The target was a TIR domain-containing protein from Brassicaceae, and the starting design was an 89-residue minibinder.

Target sequence: MDPNSSLSRGYMHDVFPSFCGQDVRKTFLSHFLEGLKREGINTFIDNGIPRSESINSELVRAIKEARIAIVILSKNYASSSWCLNELQLIMECRLTLGQTVMTIFYEVDPSDVRKQTGDFGKAFEETCDGKTEEEKQRWRQALTQVAVIAGEHSVSWASEAEMMSKIVMDVSNELPSCSKGEIYDVLRV

Starting design: SREEERAELRRLVRRWREVNRERKRVRERKQEVYVALIEAEDEGGDEEEERRLQRELRELERELQELNEELARLKQQIRRLVERMEAAQ

Co-folded model of the target and the binder:
Amino acid sequence: MDPNSSLSRGYMHDVFPSFCGQDVRKTFLSHFLEGLKREGINTFIDNGIPRSESINSELVRAIKEARIAIVILSKNYASSSWCLNELQLIMECRLTLGQTVMTIFYEVDPSDVRKQTGDFGKAFEETCDGKTEEEKQRWRQALTQVAVIAGEHSVSWASEAEMMSKIVMDVSNELPSCSKGEIYDVLRV
Amino acid sequence: SREEERAELRRLVRRWREVNRERKRVRERKQEVYVALIEAEDEGGDEEEERRLQRELRELERELQELNEELARLKQQIRRLVERMEAAQ
């Protein structure tokens, strides 16, 4: 049975994380991913796809088939056309598929993301150098859209651990069931 | 008995779904109010409206926290019951 052909929706992963590895990989992201894993939350991890300026069909599918996209907006997020292309697709999925998007403003001001100003805006302008007006417009729209999603702002928290715990709990409560494999086994019989 | 445990598990899961639907409604309202606050801040000149929206956001966040705590309690009850039912096998 092909799950995609027999269901109104098919999901490969619970979470797709979009992030700038330069900014967050060594501390915040690794602890965050461990927290998700500890809760049994299936998160897309892509260590084998070379990062390039364009997103391939495998990554497009991974984004579309995630229950939740989590966008970690950080200082250098907009310095990466890869991140901006992911964001554009995530915001399209939110609009067209109703995909849940959660945001984390990691040491960046949401208004700078929304308006493409400050240091964030300077990084974005540099990435836009040499790009078509259509590309730049789609990226600006995606940044404006993501910045108005009510999310967590890292500077508002006394500790990253507390913020991570809250977000992991939010993700857990957004998923269809708390222990779906175990619940299915017990109730199905 | 096993039948009683299955009935209790169904009740807990149904209650969890009910609370989670309310959590979703509160999150949607919070999102609407957040956008309104952004628009008020961008326009400026109405400090009272901004304070009112900020107050509403805080109330919605408190409500959301209460719902999250109830969901966590229900999840723990479900987990304990499932573990008990599996151990009896």

The binder lay against the target with two helices. On helix 1, Q31, Y34 and I38 covered the target's V148–A150 stretch, while R23 and R27 paired with target E174. Helix 2 reached target D170, S172 and N173, and both helices touched target V186. Every structure here, and every gain, loss or neutral effect, is a computational estimate rather than a measurement.

## Design 1

The first design was R27Q+Q31V+I38L+N68Q. Binder R27 had paired with target E174, Q31 had hydrogen-bonded to the V148 and A150 backbone, I38 had rested on R114 and V148, and N68 had hydrogen-bonded to D170 and N173. Carrying these mutations, the binder was predicted to be greatly impaired relative to the start. It could not be placed reliably, and no single mutation could be blamed.

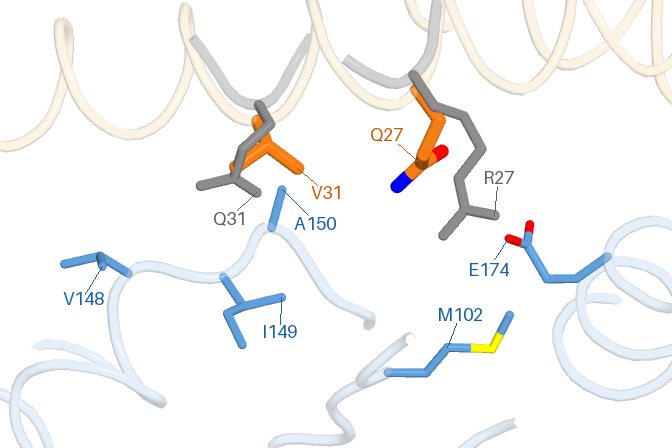
Q31V and R27Q overlaid on the earlier pose near target V148–A150 and E174, with old side chains gray, new ones orange and target residues blue. The close-ups each come from a single predicted structure, whose polar contacts are dashed; the discussion ignores those that don't recur across predictions.

## Design 2

Q31K+E61Q changed the glutamine bonded to the target backbone and a glutamate that only grazed target K166. The modelled interface was far worse than the running best's, with no dependable pose. Since E61 had contributed little contact, Q31K was the likelier cause: lysine lacks glutamine's ability both to donate and to accept hydrogen bonds.

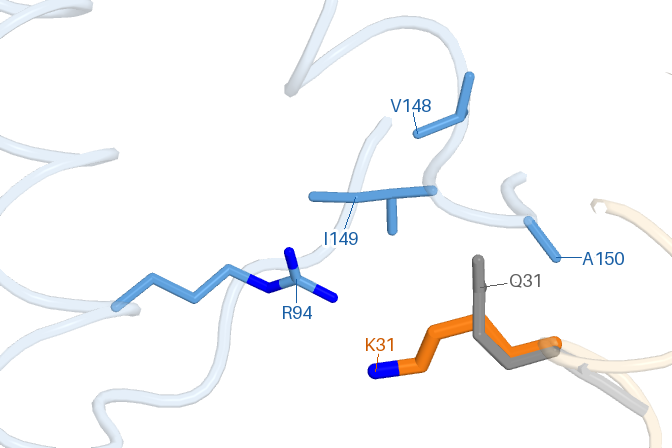
Q31K overlaid on the earlier pose near target V148, I149 and A150.

## Design 3

N68K+K75S replaced helix 2's hydrogen-bond partners for target D170, N173 and S172. The pair weakened predicted binding. The binder shifted, K68 formed a salt bridge with target D170 but sat near the positive K166, and S75 held no contact. Repulsion and lost hydrogen bonds may have outweighed the new bridge.

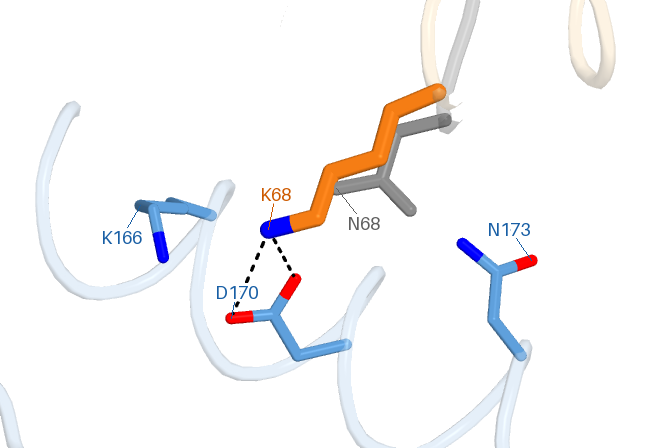
N68K beside target K166, D170 and N173.

## Design 4

In V13F+W16Y+D42E+M85E, V13 had lacked a stable contact, W16 had lain on target P176 and S177, D42 had bridged R114 and K115, and M85 had touched V186. For predicted binding, the set was roughly neutral. F13 packed against target I183, V186 and L187, and Y16 hydrogen-bonded to N173, but E42 kept only R114 and E85 lost contact. Gains and losses may have cancelled.

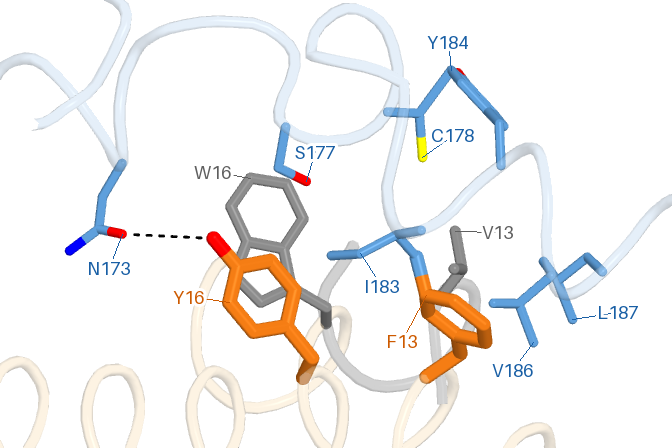
W16Y and V13F near target N173, I183, V186 and L187.

## Design 5

R6K+L9A+Y34I+I38K altered both ends of helix 1. R6 and L9 had touched target V189, V186 and L187, while Y34 and I38 had covered V148–A150 and R114. These mutations were expected to weaken the complex severely, and no trustworthy pose emerged. Plausibly, the nonpolar packing suffered, and a lysine beside target R114 added repulsion.

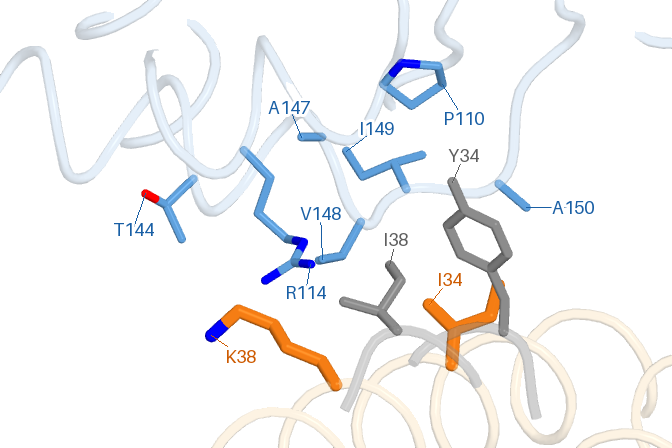
Y34I and I38K near target R114 and V148–A150.

## Design 6

R6K+E86N changed an arginine resting on target V189 and a glutamate skimming E182 and V186. Carrying both, the binder was essentially unchanged in predicted binding. K6 lay against target L187 and hydrogen-bonded to its backbone, while N86 stayed marginal. This tolerance suggested that R6K had not driven the loss in design 5.

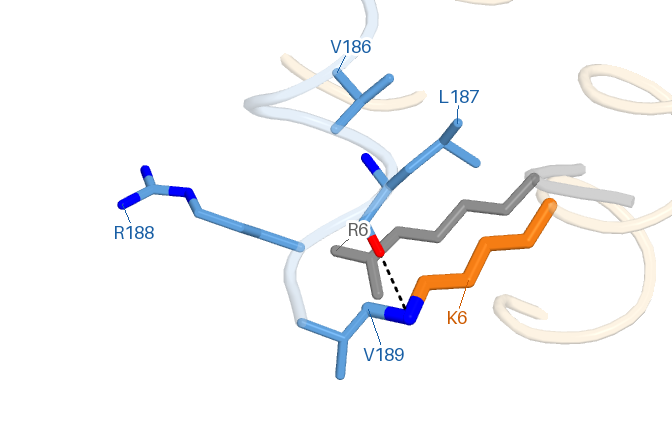
R6K beside target V186–V189.

## Design 7

Q31R+D42E replaced the glutamine at target V148–A150 and the aspartate bridging R114 and K115. The computed interface was much worse than the running best's, and the binder's placement was uncertain. D42E had been tolerated within design 4, so suspicion fell on Q31R, whose long, charged side chain probably could not reproduce glutamine's fit.

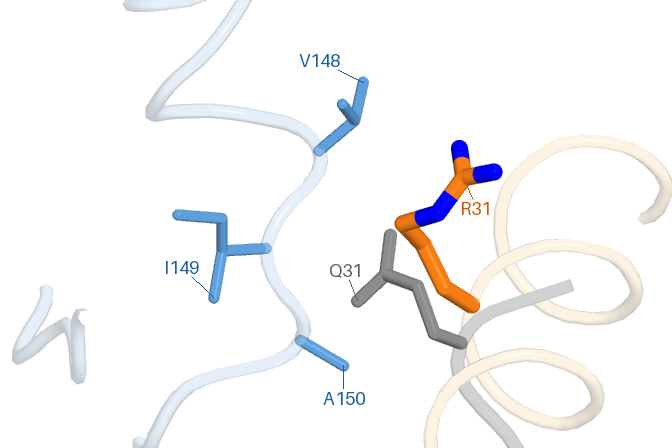
Q31R near target V148, I149 and A150.

## Design 8

V13W+Y34L enlarged a valine with no lasting contact and shrank the tyrosine spanning target V148, I149 and A150. The combination weakened predicted binding. W13 reached target P176 and I183, but L34 retained only A150. Since an aromatic at 13 had been accommodated in design 4, losing the broad ring at 34 seemed the likelier cost.

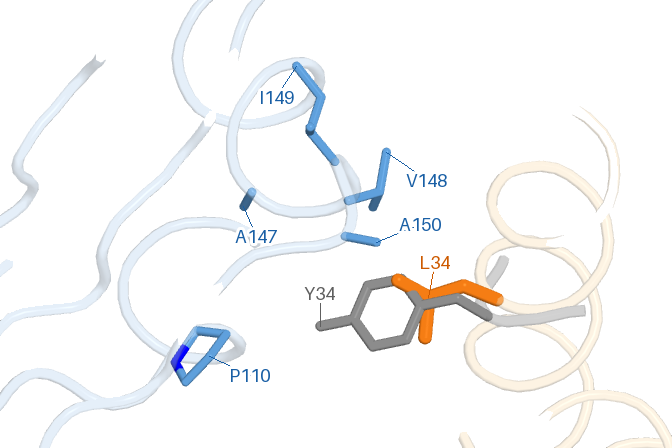
Y34L beside target A147–A150.

## Design 9

R6K+W16D+R27I+Q31L changed the residues touching target V189, P176 and S177, E174, and V148–A150, respectively. For modelled binding, the set was strongly detrimental, leaving no credible pose. Neither isoleucine nor leucine could make its predecessor's polar bonds, and D16 removed a large ring, so several causes were possible.

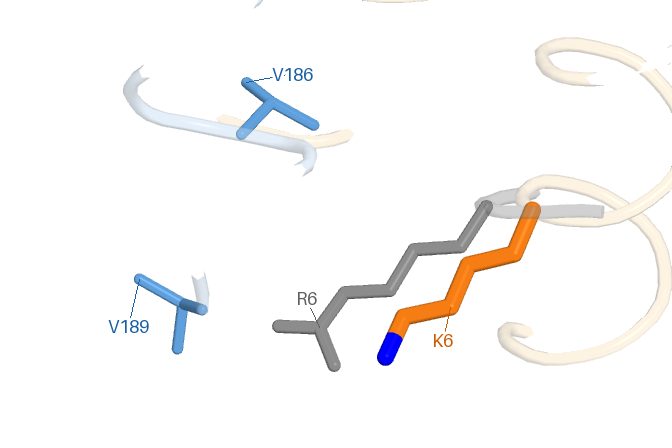
R6K overlaid on the earlier pose near target V186 and V189.

## Design 10

In R10Y+R23K+I38W+V82L, R10 had brushed target L187, R23 had engaged D170, N173 and E174, I38 had sat on R114 and V148, and V82 on V186. The mutations were expected to weaken the complex greatly. With no reliable pose, crowding by W38 and disruption of R23's network remained conjectures.

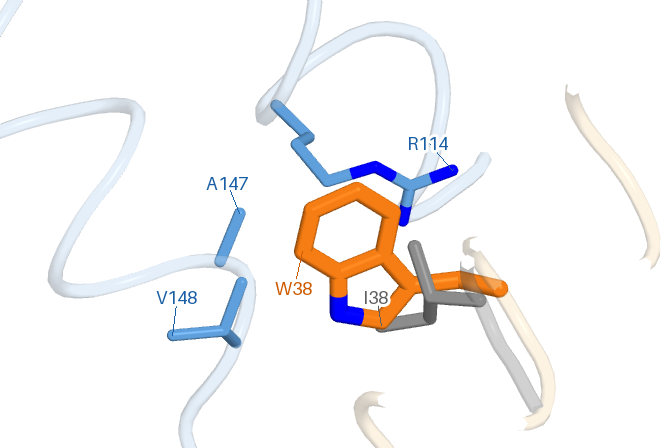
I38W near target R114, A147 and V148.

## Design 11

R6Y+N68L replaced the arginine on target V189 and the asparagine hydrogen-bonded to D170 and N173. Carrying this pair, the binder was improved in predicted binding, and it became the running best. The pose shifted, and L68 packed against target K166, M169 and D170, while R27 traded target E174 for D170. Y6 held no contact, so leucine probably helped by covering the methionine and the neighbouring side chains' carbon stems.

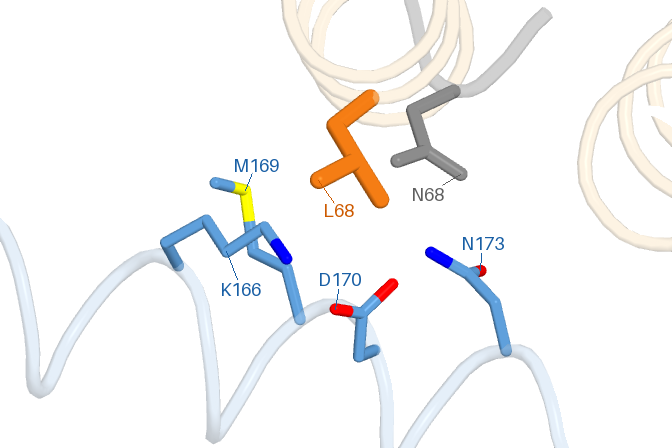
N68L among target K166, M169, D170 and N173.

## Design 12

L9M+K24A+R27N+Q31F was made on this new background. L9 now lacked a stable contact, K24 grazed target N173 and E174, R27 paired with D170, and Q31 still bonded to the V148 and A150 backbone. The predicted interface was far worse than the running best's, with no settled pose. Losing the polar bonds at 27 and 31 was a plausible explanation.

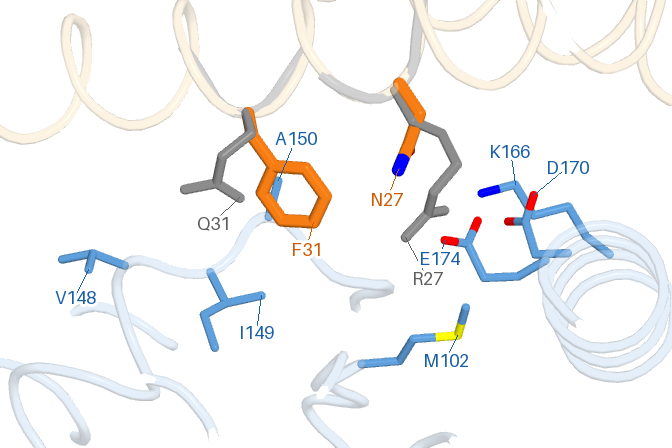
Q31F and R27N overlaid on the earlier pose near target V148–A150, K166 and D170.

## Design 13

L9A+K30H+I38E+I78L changed two residues without persistent contacts, L9 and I78, along with K30 near target K166 and I38 on R114 and V148. The set sharply weakened predicted binding, and the binder could not be positioned with confidence. Placing a carboxylate against the nonpolar target V148 may have been costly, even with R114 nearby.

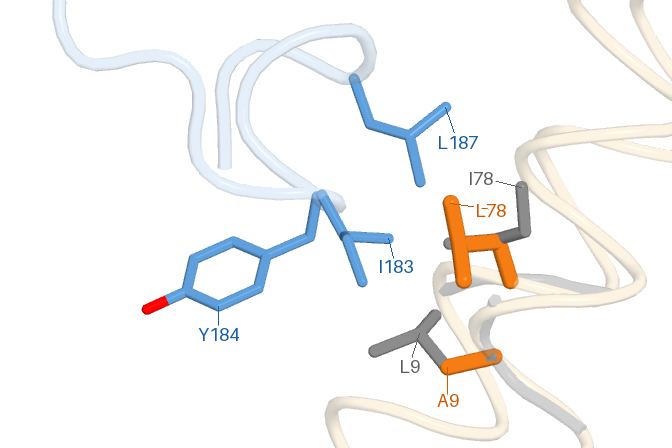
I78L and L9A overlaid on the earlier pose near target I183, Y184 and L187.

## Design 14

L64D+L68T made two leucines polar; both had touched target K166, and L68 also M169 and D170. For computed binding, the pair was about neutral and was not kept. T68 preserved packing on target K166 and M169. D64 formed a salt bridge with K166 but approached the acidic E152 and D170, which may have offset the gain.

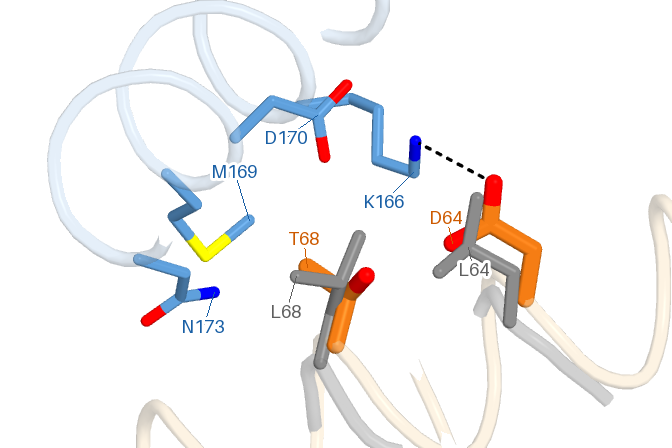
L68T and L64D near target K166, M169 and D170.

## Design 15

In Y6K+K24R+K30R+L64W, Y6 had made no stable contact, K24 had skimmed target N173 and E174, K30 had sat near the like-charged K166, and L64 had leaned on K166. The mutations were expected to strengthen the complex, and this design became the running best. R24 paired with target E174 and R30 with E152. W64 spread across E152, W157, K166 and D170, hydrogen-bonding to the last, while K6 held no contact. Arginine's reach and tryptophan's broad ring may both have helped, though neither was tested alone.

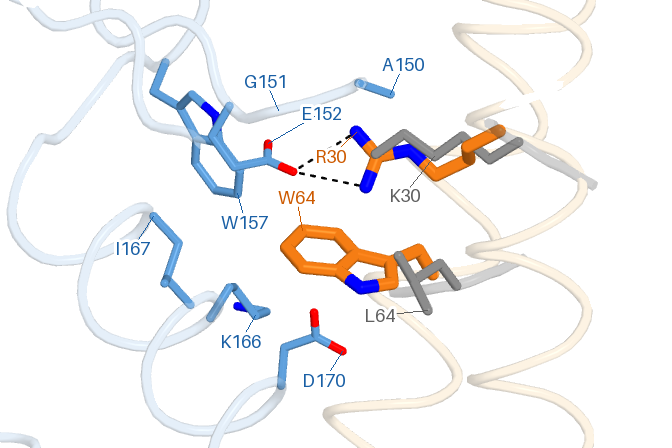
L64W and K30R near target E152, W157, K166 and D170.

## Design 16

I38V+M85I shortened the isoleucine on target R114 and V148 and replaced a methionine that no longer made steady contact. Carrying both, the binder was heavily impaired in predicted binding. V38 kept target R114 but lost V148, I85 reached V186, and R30's bridge to E152 disappeared. The missing packing at 38 was the main suspect, although such small changes did not fully explain so large a drop.

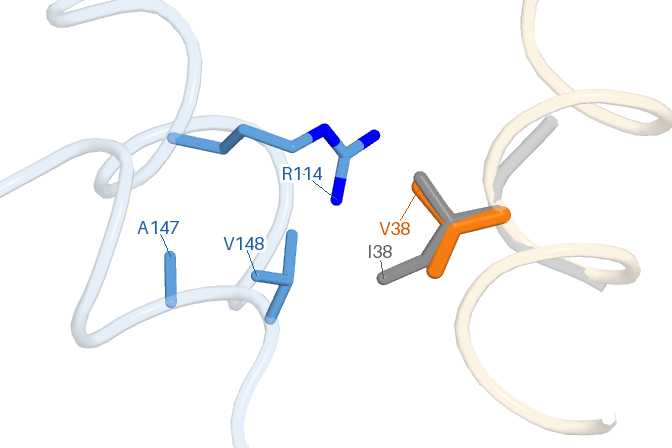
I38V beside target R114, A147 and V148.

## Design 17

R24K+Y34F+D42E+Q65N altered R24's bridge to target E174, D42's bridges to R114 and K115, Q65's packing on W157 and K166, and Y34, which now also hydrogen-bonded to the A147 backbone. The modelled interface was far worse than the running best's. F34 still packed but lacked the bonding hydroxyl, E42 kept only R114, and K24 and N65 made only glancing contact. W64 also lost much of its packing. Several small losses probably accumulated.

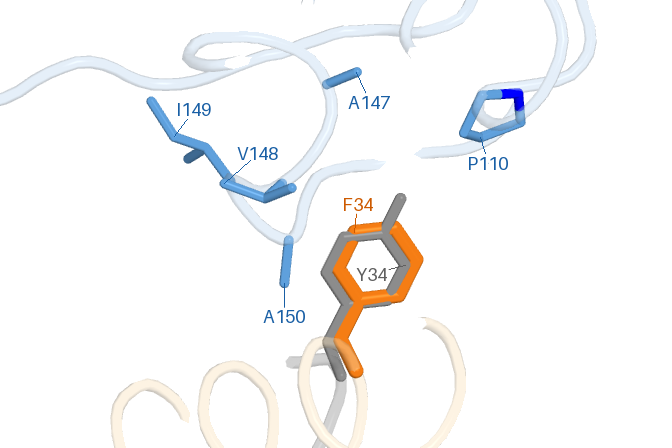
Y34F beside target P110 and A147–A150.

## Design 18

W16T+L68N replaced a tryptophan now hydrogen-bonded to target N173 and the leucine on K166, M169 and D170. The pair weakened predicted binding. T16 made no lasting contact, and N68 hydrogen-bonded to target D170 and N173 in place of leucine's packing. This agreed with design 11 in suggesting that packing suited position 68, though W16T could have shared the cost.

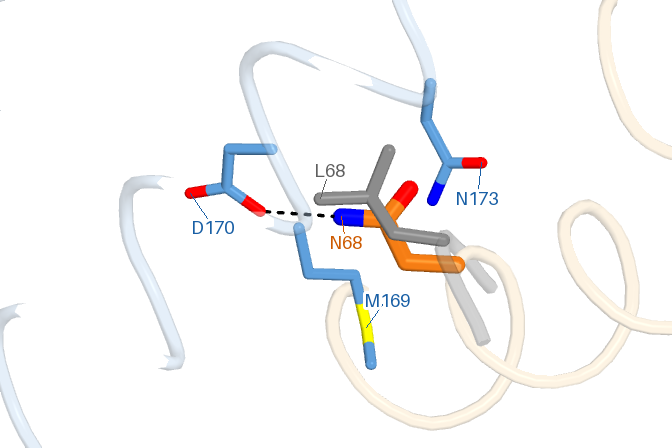
L68N near target M169, D170 and N173, with the old binder overlaid on the new pose.

## What this target wants from a binder

Design 15 was the overall best, with a confidently modelled interface and far better predicted binding than the start. Its net mutations were R6K+K24R+K30R+L64W+N68L.

Final design: SREEEKAELRRLVRRWREVNRERRRVRERRQEVYVALIEAEDEGGDEEEERRLQRELRELEREWQELLEELARLKQQIRRLVERMEAAQ

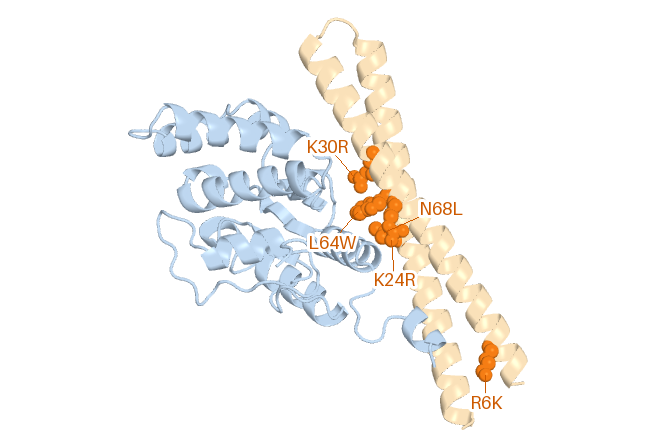
The final complex, with the target pale blue, the binder pale orange and side chains differing from the start as orange spheres.

The predictions favored keeping binder Q31, Y34 and I38 over the target's A147–A150 stretch: an amide to bond with the backbone, an aromatic ring with a hydroxyl, and a branched nonpolar side chain reaching V148. Every design that changed 31 or 38 fared far worse, and every one that changed 34 lost ground, although these mutations always came with others.

Along helix 1, the predictions favored arginines at 23, 24, 27 and 30 facing target D170, E174 and E152, with D42 answering R114 and K115. On helix 2, they favored tryptophan at 64 and leucine at 68 over the target's W157, K166 and M169 surface. Threonine at 68 was tolerated alongside D64, whereas designs introducing lysine or asparagine there did worse.

Nonpolar binder residues at 9, 13, 78 and 82 covered target I183, V186 and L187, and positions 6 and 86 appeared forgiving. The changes to avoid, by these predictions, were replacing Q31, resizing or charging I38, removing the ring at 34, and putting a positive charge at 68 beside target K166.